Scientist: The target is an HTH arsR-type domain-containing protein from Halobacteria.

Target sequence: MADERRHDRDENETDERTASSAGEARLRDDFFTGPRIATFEDYLEQLDAIANSTRFVICYLLYEDGDTTYKELSNATDKAGNALNHHLDTLQSAGLITQSKQRVDGQERSVYTLSILGQKLIDPMIDLIAEEGDLAEQYT

Starting minibinder: QKLSSSTRRYLQAIARDQLEIIRDANNGAYAGDYGDYDDDDYDDYDGYDVAKATAGPRRIYSRTLKLLAA

Here is the predicted structure of the unmutated complex.
């Protein structure tokens, strides 16, 4: 935002934003006053990256099945071409998946892997879903 | 800043992942077969932009290296 004051990296940077709330200030004071590998904004980008059915499913498949080819992801999601490429780009730019080229049956194929950050993000979401699944046996 | 061995290994693994993303983007690695895809599926698709694709990974990589160097 053009009217935002330059935010420095310590705890008082949020005072320069007109949109900063007391709740946001409290969150930053609780968690973002010291050195971190990820900022609050990085975590929001990561959450936004998985807040989509196709991208969540991609992360889930990588979490459950391990390294997966582009073709396998395309088949499992029913996405291809630019649509799938955009989803994979979104996950990569958030730092959640990595890509390598591997030779499979004489062909070079793109193989995708859930990064450490991706694993750390998706694991608690799967646990949450699974826990209600256990309770749901009682709903009947 | 004193890092335990396990914390150092954890940060090194994160840095490796993010560096791999950055290097693949710079080497022109990308999803799919560009020669055959249908442009109708991407009304807002801007093409592959290395700076955009690596901004997050570069930020995390840099911060992680700074902690490892301390």

Colleague: The structures are all models, so every effect on binding is computed rather than measured.

Scientist: What affinity change is expected for D43T?

Colleague: None to speak of. Neither aspartate nor threonine at this binder loop position makes a lasting target contact, so the starting design remains the current lead.

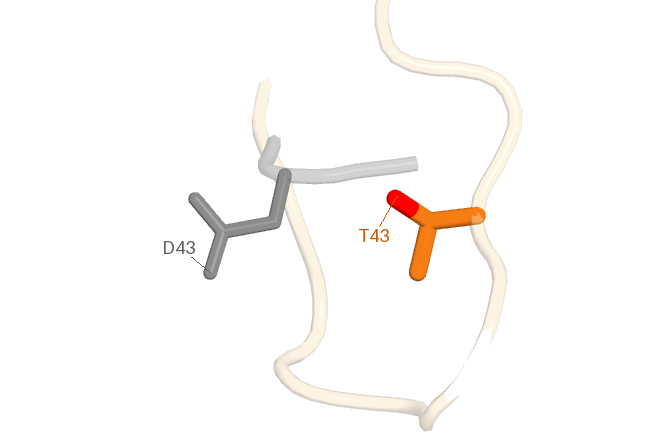
D43T, with the old binder overlaid on the new pose, the old side chain gray and the new orange; target residues, blue in close-ups, are too distant to appear. Here and below, any dashes link polar atoms that lie close in one sampled model; a bond that most other predictions lack is treated as absent in the text.

Scientist: Would you expect D17L+D39L+Y45E+A53H to destabilise the complex?

Colleague: Yes, severely, and no reliable pose emerges. In the current lead, helix 1's Asp17 rests against target Thr98 and Ser115 and hydrogen-bonds to the target's Ile116 backbone. Leucine's side chain cannot make that bond, a plausible cause, though unproven. The other three positions had little or no contact.

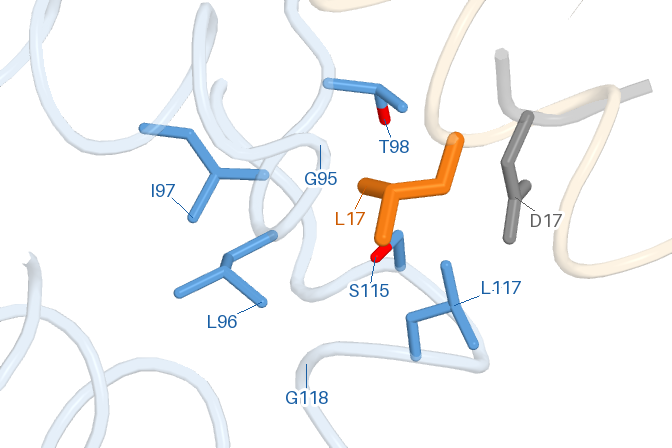
D17L overlaid on the earlier pose, near target Thr98, Ser115 and Leu117.

Scientist: Is I14V+D24T+K52R tolerated without loss of affinity?

Colleague: Yes, predicted affinity even improves, making this the current lead. In helix 1, Val14 keeps hydrophobic contact with target Ile37 and Leu117 but gives up Ile116. Asp24 only grazed the target, whereas Thr24 nestles against target Gln99 and hydrogen-bonds to its backbone. That may explain the gain, though it isn't isolated. Arg52 in helix 2 finds no steady partner.

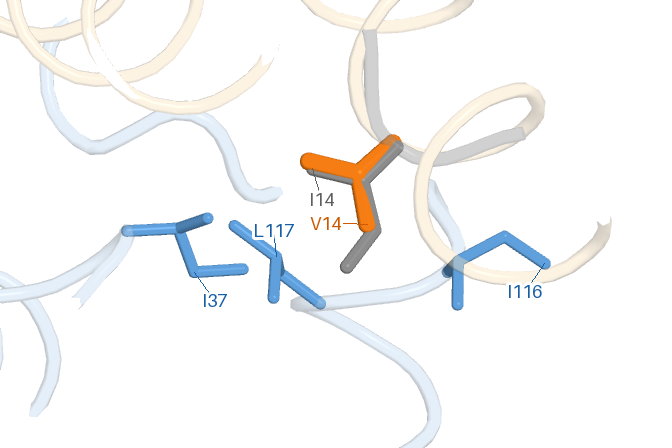
I14V beside target Ile37, Ile116 and Leu117.

Scientist: How does predicted affinity respond to L11I+D33S+D40N+R59M?

Colleague: It holds steady, so the current lead stays. The binder's loop loses Asp33's hydrogen bonds to target Gln99, Ser110 and Tyr112 and its salt bridge to target Lys101. Helix 2 loses Arg59's bridges to target Asp42 and Glu45. Ile11 loosens its hold on target Ile37, which binder Tyr10 picks up. Those polar links seem dispensable here, perhaps because water competes for them.

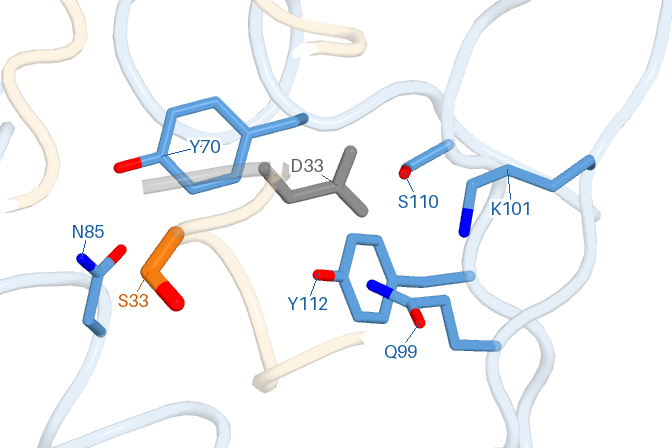
D33S near target Asn85, Gln99, Lys101, Ser110 and Tyr112.

Scientist: What is your verdict on Y30S+D33Q+Y34D+P57H?

Colleague: Very unfavourable: predicted binding plunges, with no dependable pose. Binder Tyr30 lay against target Gln92 and Gln99, Tyr34 against target Asn85, and Pro57 against target Ser93. Asp33 already looks replaceable, so I suspect the loss of two rings or the bulkier histidine in helix 2.

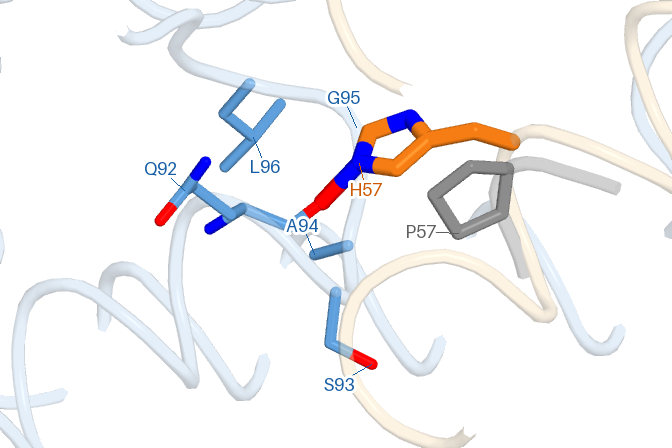
P57H near target Gln92, Ser93 and Ala94.

Scientist: What should happen to affinity with Y34F+R52E+R63E?

Colleague: Very little, so these aren't kept. In a shifted pose, Phe34 leaves target Asn85 and position 52 stays unengaged. Helix 2's Glu63 loses arginine's bridge to target Asp42 and its bond to the target's Ile37 backbone, yet still leans on Ile37. The side chain's carbon stem may matter more than its charge.

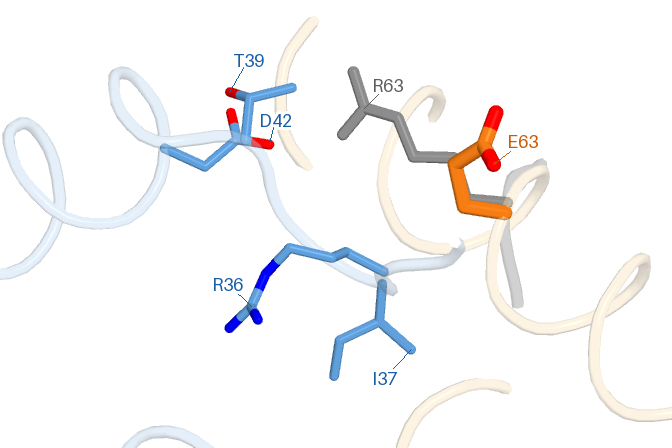
R63E beside target Ile37 and Asp42.

Scientist: Would A13F+D17P+A29L+R63N destabilise the complex?

Colleague: Yes, the prediction is far poorer, without a trustworthy pose. Proline at 17 cannot reproduce aspartate's bond to target Ile116 and probably distorts helix 1. Phe13 might also crowd that target residue, while Asn63 has less reach toward target Ile37. Ala29 had only marginal contact. The causes can't be separated.

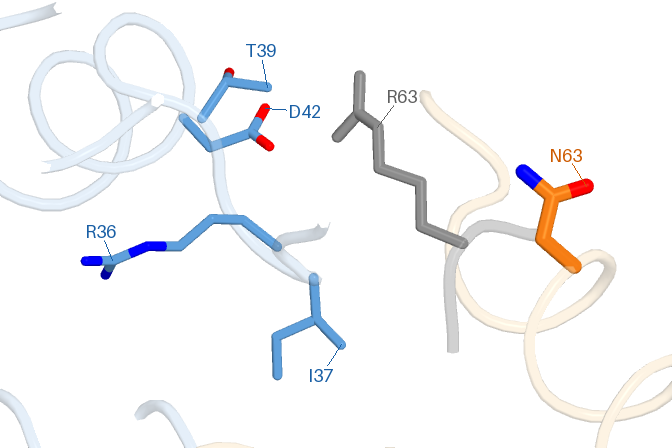
R63N overlaid on the earlier pose, near target Ile37 and Asp42.

Scientist: Can the binder take D33K+G35P+D40G without losing affinity?

Colleague: Yes, predicted affinity is unchanged, as is the current lead. None of these new loop residues engages the target. Gly35 only brushed it, position 40 was already free, and Asp33's polar network again seems expendable.

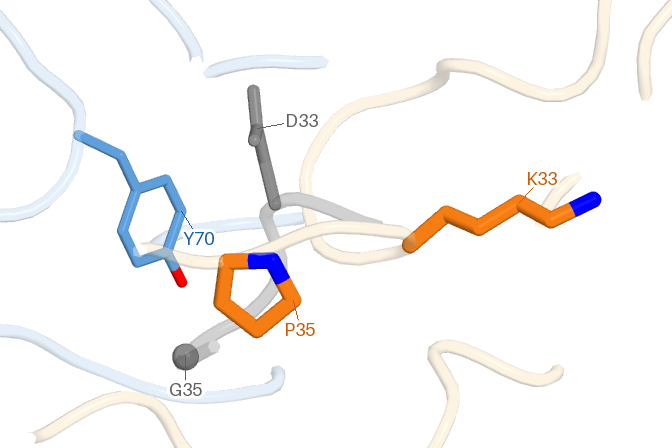
D33K+G35P near target Tyr70, with the old binder overlaid on the new pose.

Scientist: Describe the predicted effect of Y30W+D33E+A53G.

Colleague: Affinity stays level, so nothing carries forward. The pose shifts, and Trp30 trades tyrosine's hydrogen bond to target Gln92 for packing across target Asp89, Gln92 and Ser93. Glu33 disengages, while Gly53's backbone bonds to target Ser93. Gains and losses may cancel.

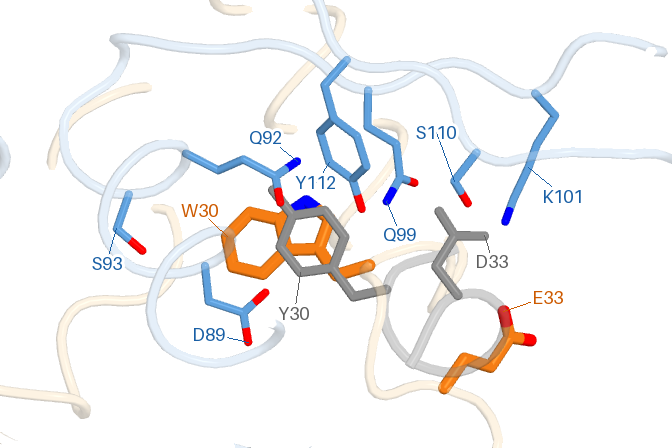
Y30W+D33E near target Asp89, Gln92, Ser93, Gln99 and Lys101.

Scientist: How would you judge L11A+I21S+I60M?

Colleague: Strongly unfavourable for predicted binding. Helix 1's Ile21 fitted against target Gln92, Gly95, Ile97 and Thr98, a site that small, polar serine hardly reaches. Ala11 largely releases target Ile37, and the pose moves. Met60 keeps target Leu117 and adds Asp42, so lost helix 1 packing is the likelier cause.

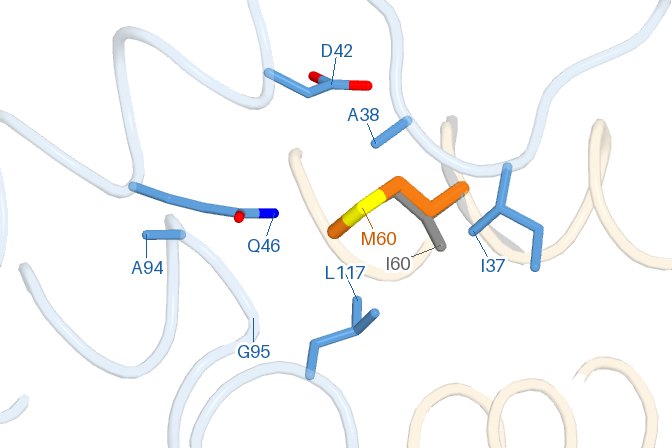
I60M near target Ile37, Asp42 and Leu117.

Scientist: What affinity change do you expect from G56L?

Colleague: An increase, and it becomes the current lead. Glycine in helix 2 merely skimmed target Ser93. With the pose adjusted, leucine packs against target Asp42, Glu45 and Ala94. It probably fills empty space, since even acidic side chains offer carbon to pack against, and it also favours a helix more than glycine does.

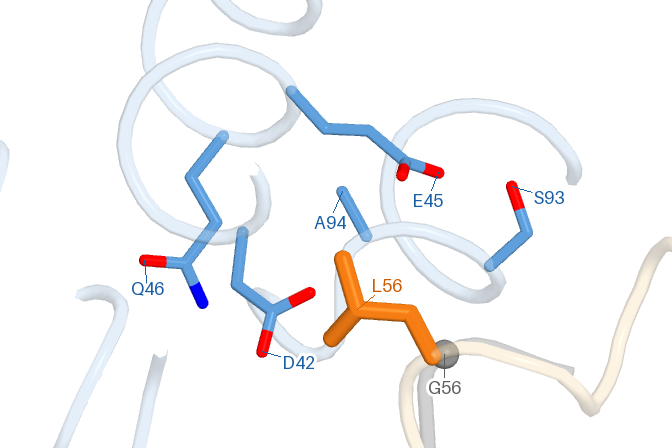
G56L among target Asp42, Glu45, Ser93 and Ala94.

Scientist: Is Y10F+Y30L+P57M+R59N likely to destabilise the complex?

Colleague: Yes, the modelled loss is large. Phe10 retains target Ile116 and Lys120, Met57 retains target Ser93, and position 30 is unengaged before and after. Asn59 loses both salt bridges, though an earlier design tolerated that. The pose shifts and binder Leu56 leaves target Asp42 and Ala94, which may matter, but the contacts identify no single culprit.

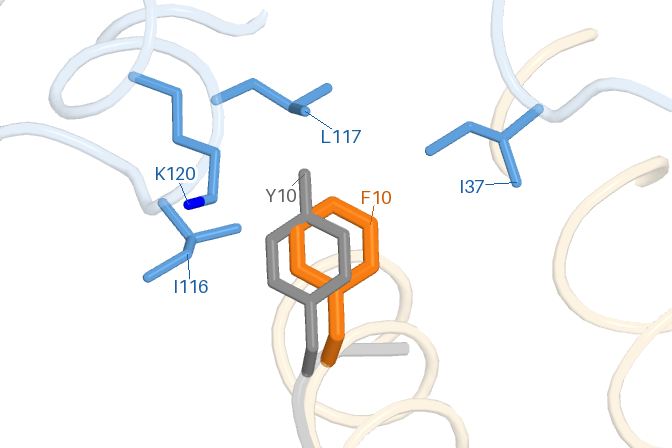
Y10F beside target Ile37, Ile116 and Lys120.

Scientist: Is E20Q+A31T+D33F+D43T tolerated?

Colleague: Yes, and predicted affinity rises, so all four join the current lead. Helix 1's Gln20 keeps target Thr98 and adds a hydrogen bond to the target's Gln99 backbone, while Thr31 just grazes target Lys101. In the loop, Phe33's backbone bonds to target Gln99, and Thr43 meets target Gly81 and Asn85. Binder Tyr34 gains target Tyr70, Leu88 and Tyr112. The loop appears better seated, probably a joint effect, since D43T alone was neutral earlier.

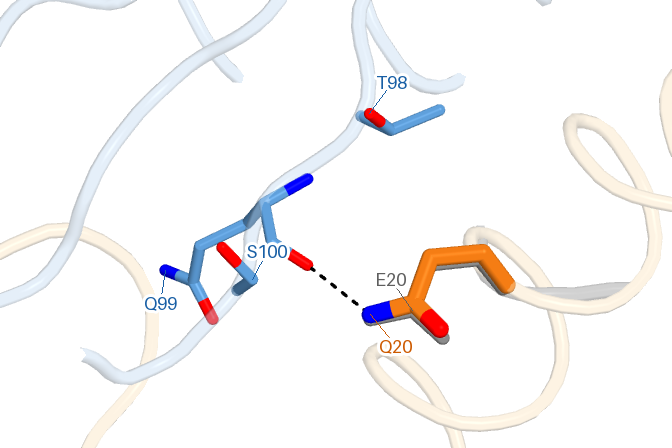
E20Q beside target Thr98, Gln99 and Ser100.

Scientist: What does I21F do to predicted affinity?

Colleague: It falls. Of isoleucine's four target partners, phenylalanine keeps only Gln92, and nearby binder Thr24 loses target Gln99. The rigid ring apparently fits poorly where the compact, branched side chain sat, so more hydrophobic bulk isn't enough.

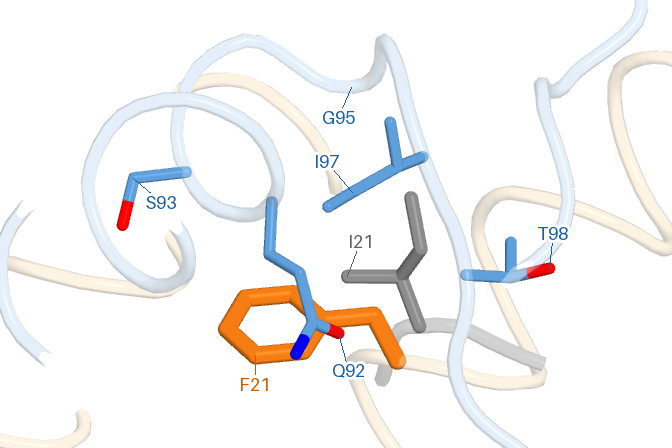
I21F near target Gln92, Gly95, Ile97 and Thr98.

Scientist: Your verdict on Y10R+Y34L+D36S+D38V?

Colleague: Unfavourable: predicted binding drops, the pose shifts and all four positions disengage. Tyr10 had covered target Ile116 and Lys120, and arginine may be repelled by that lysine. The loop loses Tyr34's broad packing and its hydrogen bond to target Asp89, Asp36's bonds to target Ser110, and Asp38's bridge to target Arg109. Any of these could contribute.

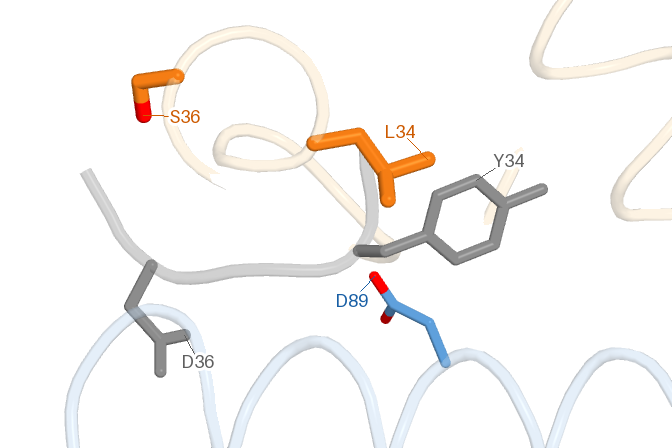
Y34L+D36S near target Asp89, with the old binder overlaid on the new pose.

Scientist: How much should A13G change affinity?

Colleague: Hardly at all, so the current lead stands. Both residues only brush target Ile116 from helix 1, suggesting alanine's methyl group contributes little.

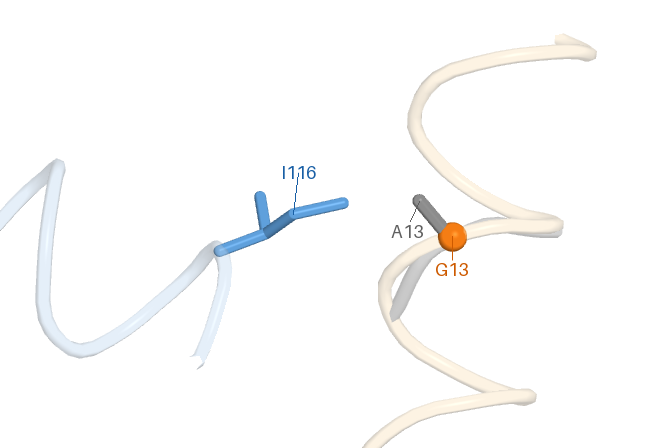
A13G beside target Ile116.

Scientist: Would you expect R59K to destabilise the complex?

Colleague: No, stability likely stays the same, and arginine is retained. Lysine keeps the salt bridge to target Asp42 but loses Glu45, so that second bridge seems to add little.

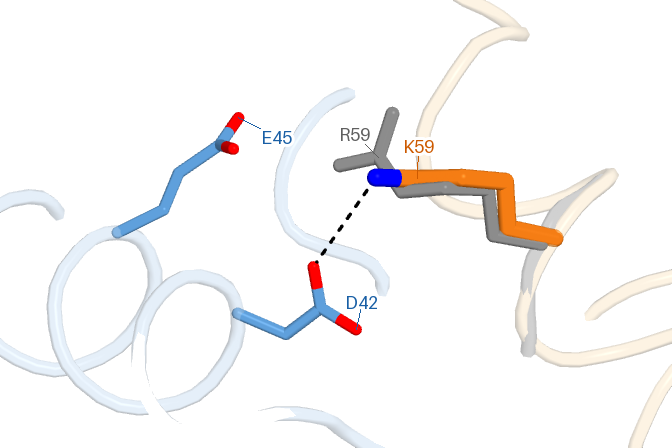
R59K beside target Asp42 and Glu45.

Scientist: Does affinity survive I21L+D46V+L56A+I60P?

Colleague: No, predicted affinity falls sharply. Leu21 misses target Ile97, and loop Val46 loses aspartate's hydrogen bonds to target Asn82. Ala56 touches only target Ser93, surrendering leucine's packing. Pro60 leaves target Leu117 and probably disrupts helix 2. Several anchors weaken together, so blame can't be apportioned.

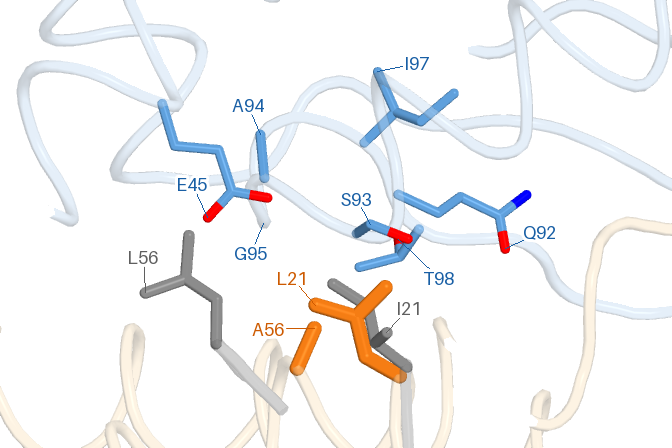
I21L+L56A near target Glu45, Gln92, Ser93, Ala94 and Ile97.

Scientist: Which design is best overall?

Colleague: The one carrying I14V+E20Q+D24T+A31T+D33F+D43T+K52R+G56L, predicted to bind far better than the start, with a confidently modelled interface.

Its sequence: QKLSSSTRRYLQAVARDQLQIIRTANNGAYTGFYGDYDDDDYTDYDGYDVARATALPRRIYSRTLKLLAA

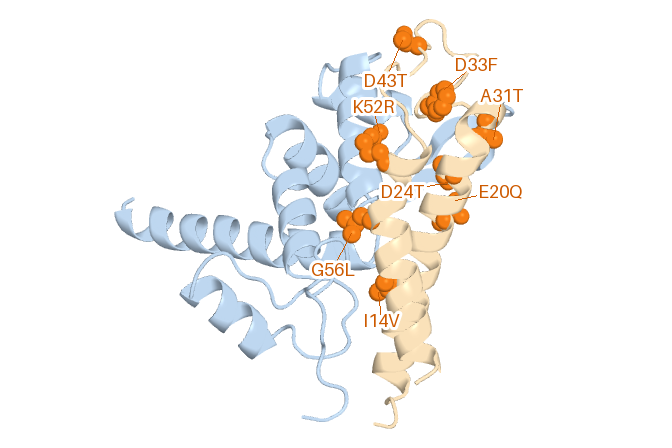
The final complex, with the target pale blue, the binder pale orange and the mutated side chains as orange spheres.

Scientist: So what does this target want from a binder?

Colleague: The predictions favour well-fitted packing from both helices. Single mutations give the clearest evidence: leucine at binder position 56 against target Asp42, Glu45 and Ala94, and isoleucine rather than phenylalanine at 21, beside target Gly95 and Ile97.

Combined mutations and modelled contacts suggest the rest. Binder positions 10, 11, 14 and 60 suit nonpolar or aromatic side chains around target Ile37, Ile116 and Leu117. Asp17, Gln20 and Thr24 supply hydrogen bonds to the target's backbone. The seated loop favours aromatic Tyr34, with aspartates at 36 and 38 facing target Ser110 and Arg109.

The salt bridges from binder positions 33, 59 and 63 look negotiable. The predictions caution against shrinking residue 21 or 56, replacing Asp17, putting proline at 17 or 60, and stripping the loop of its contacts.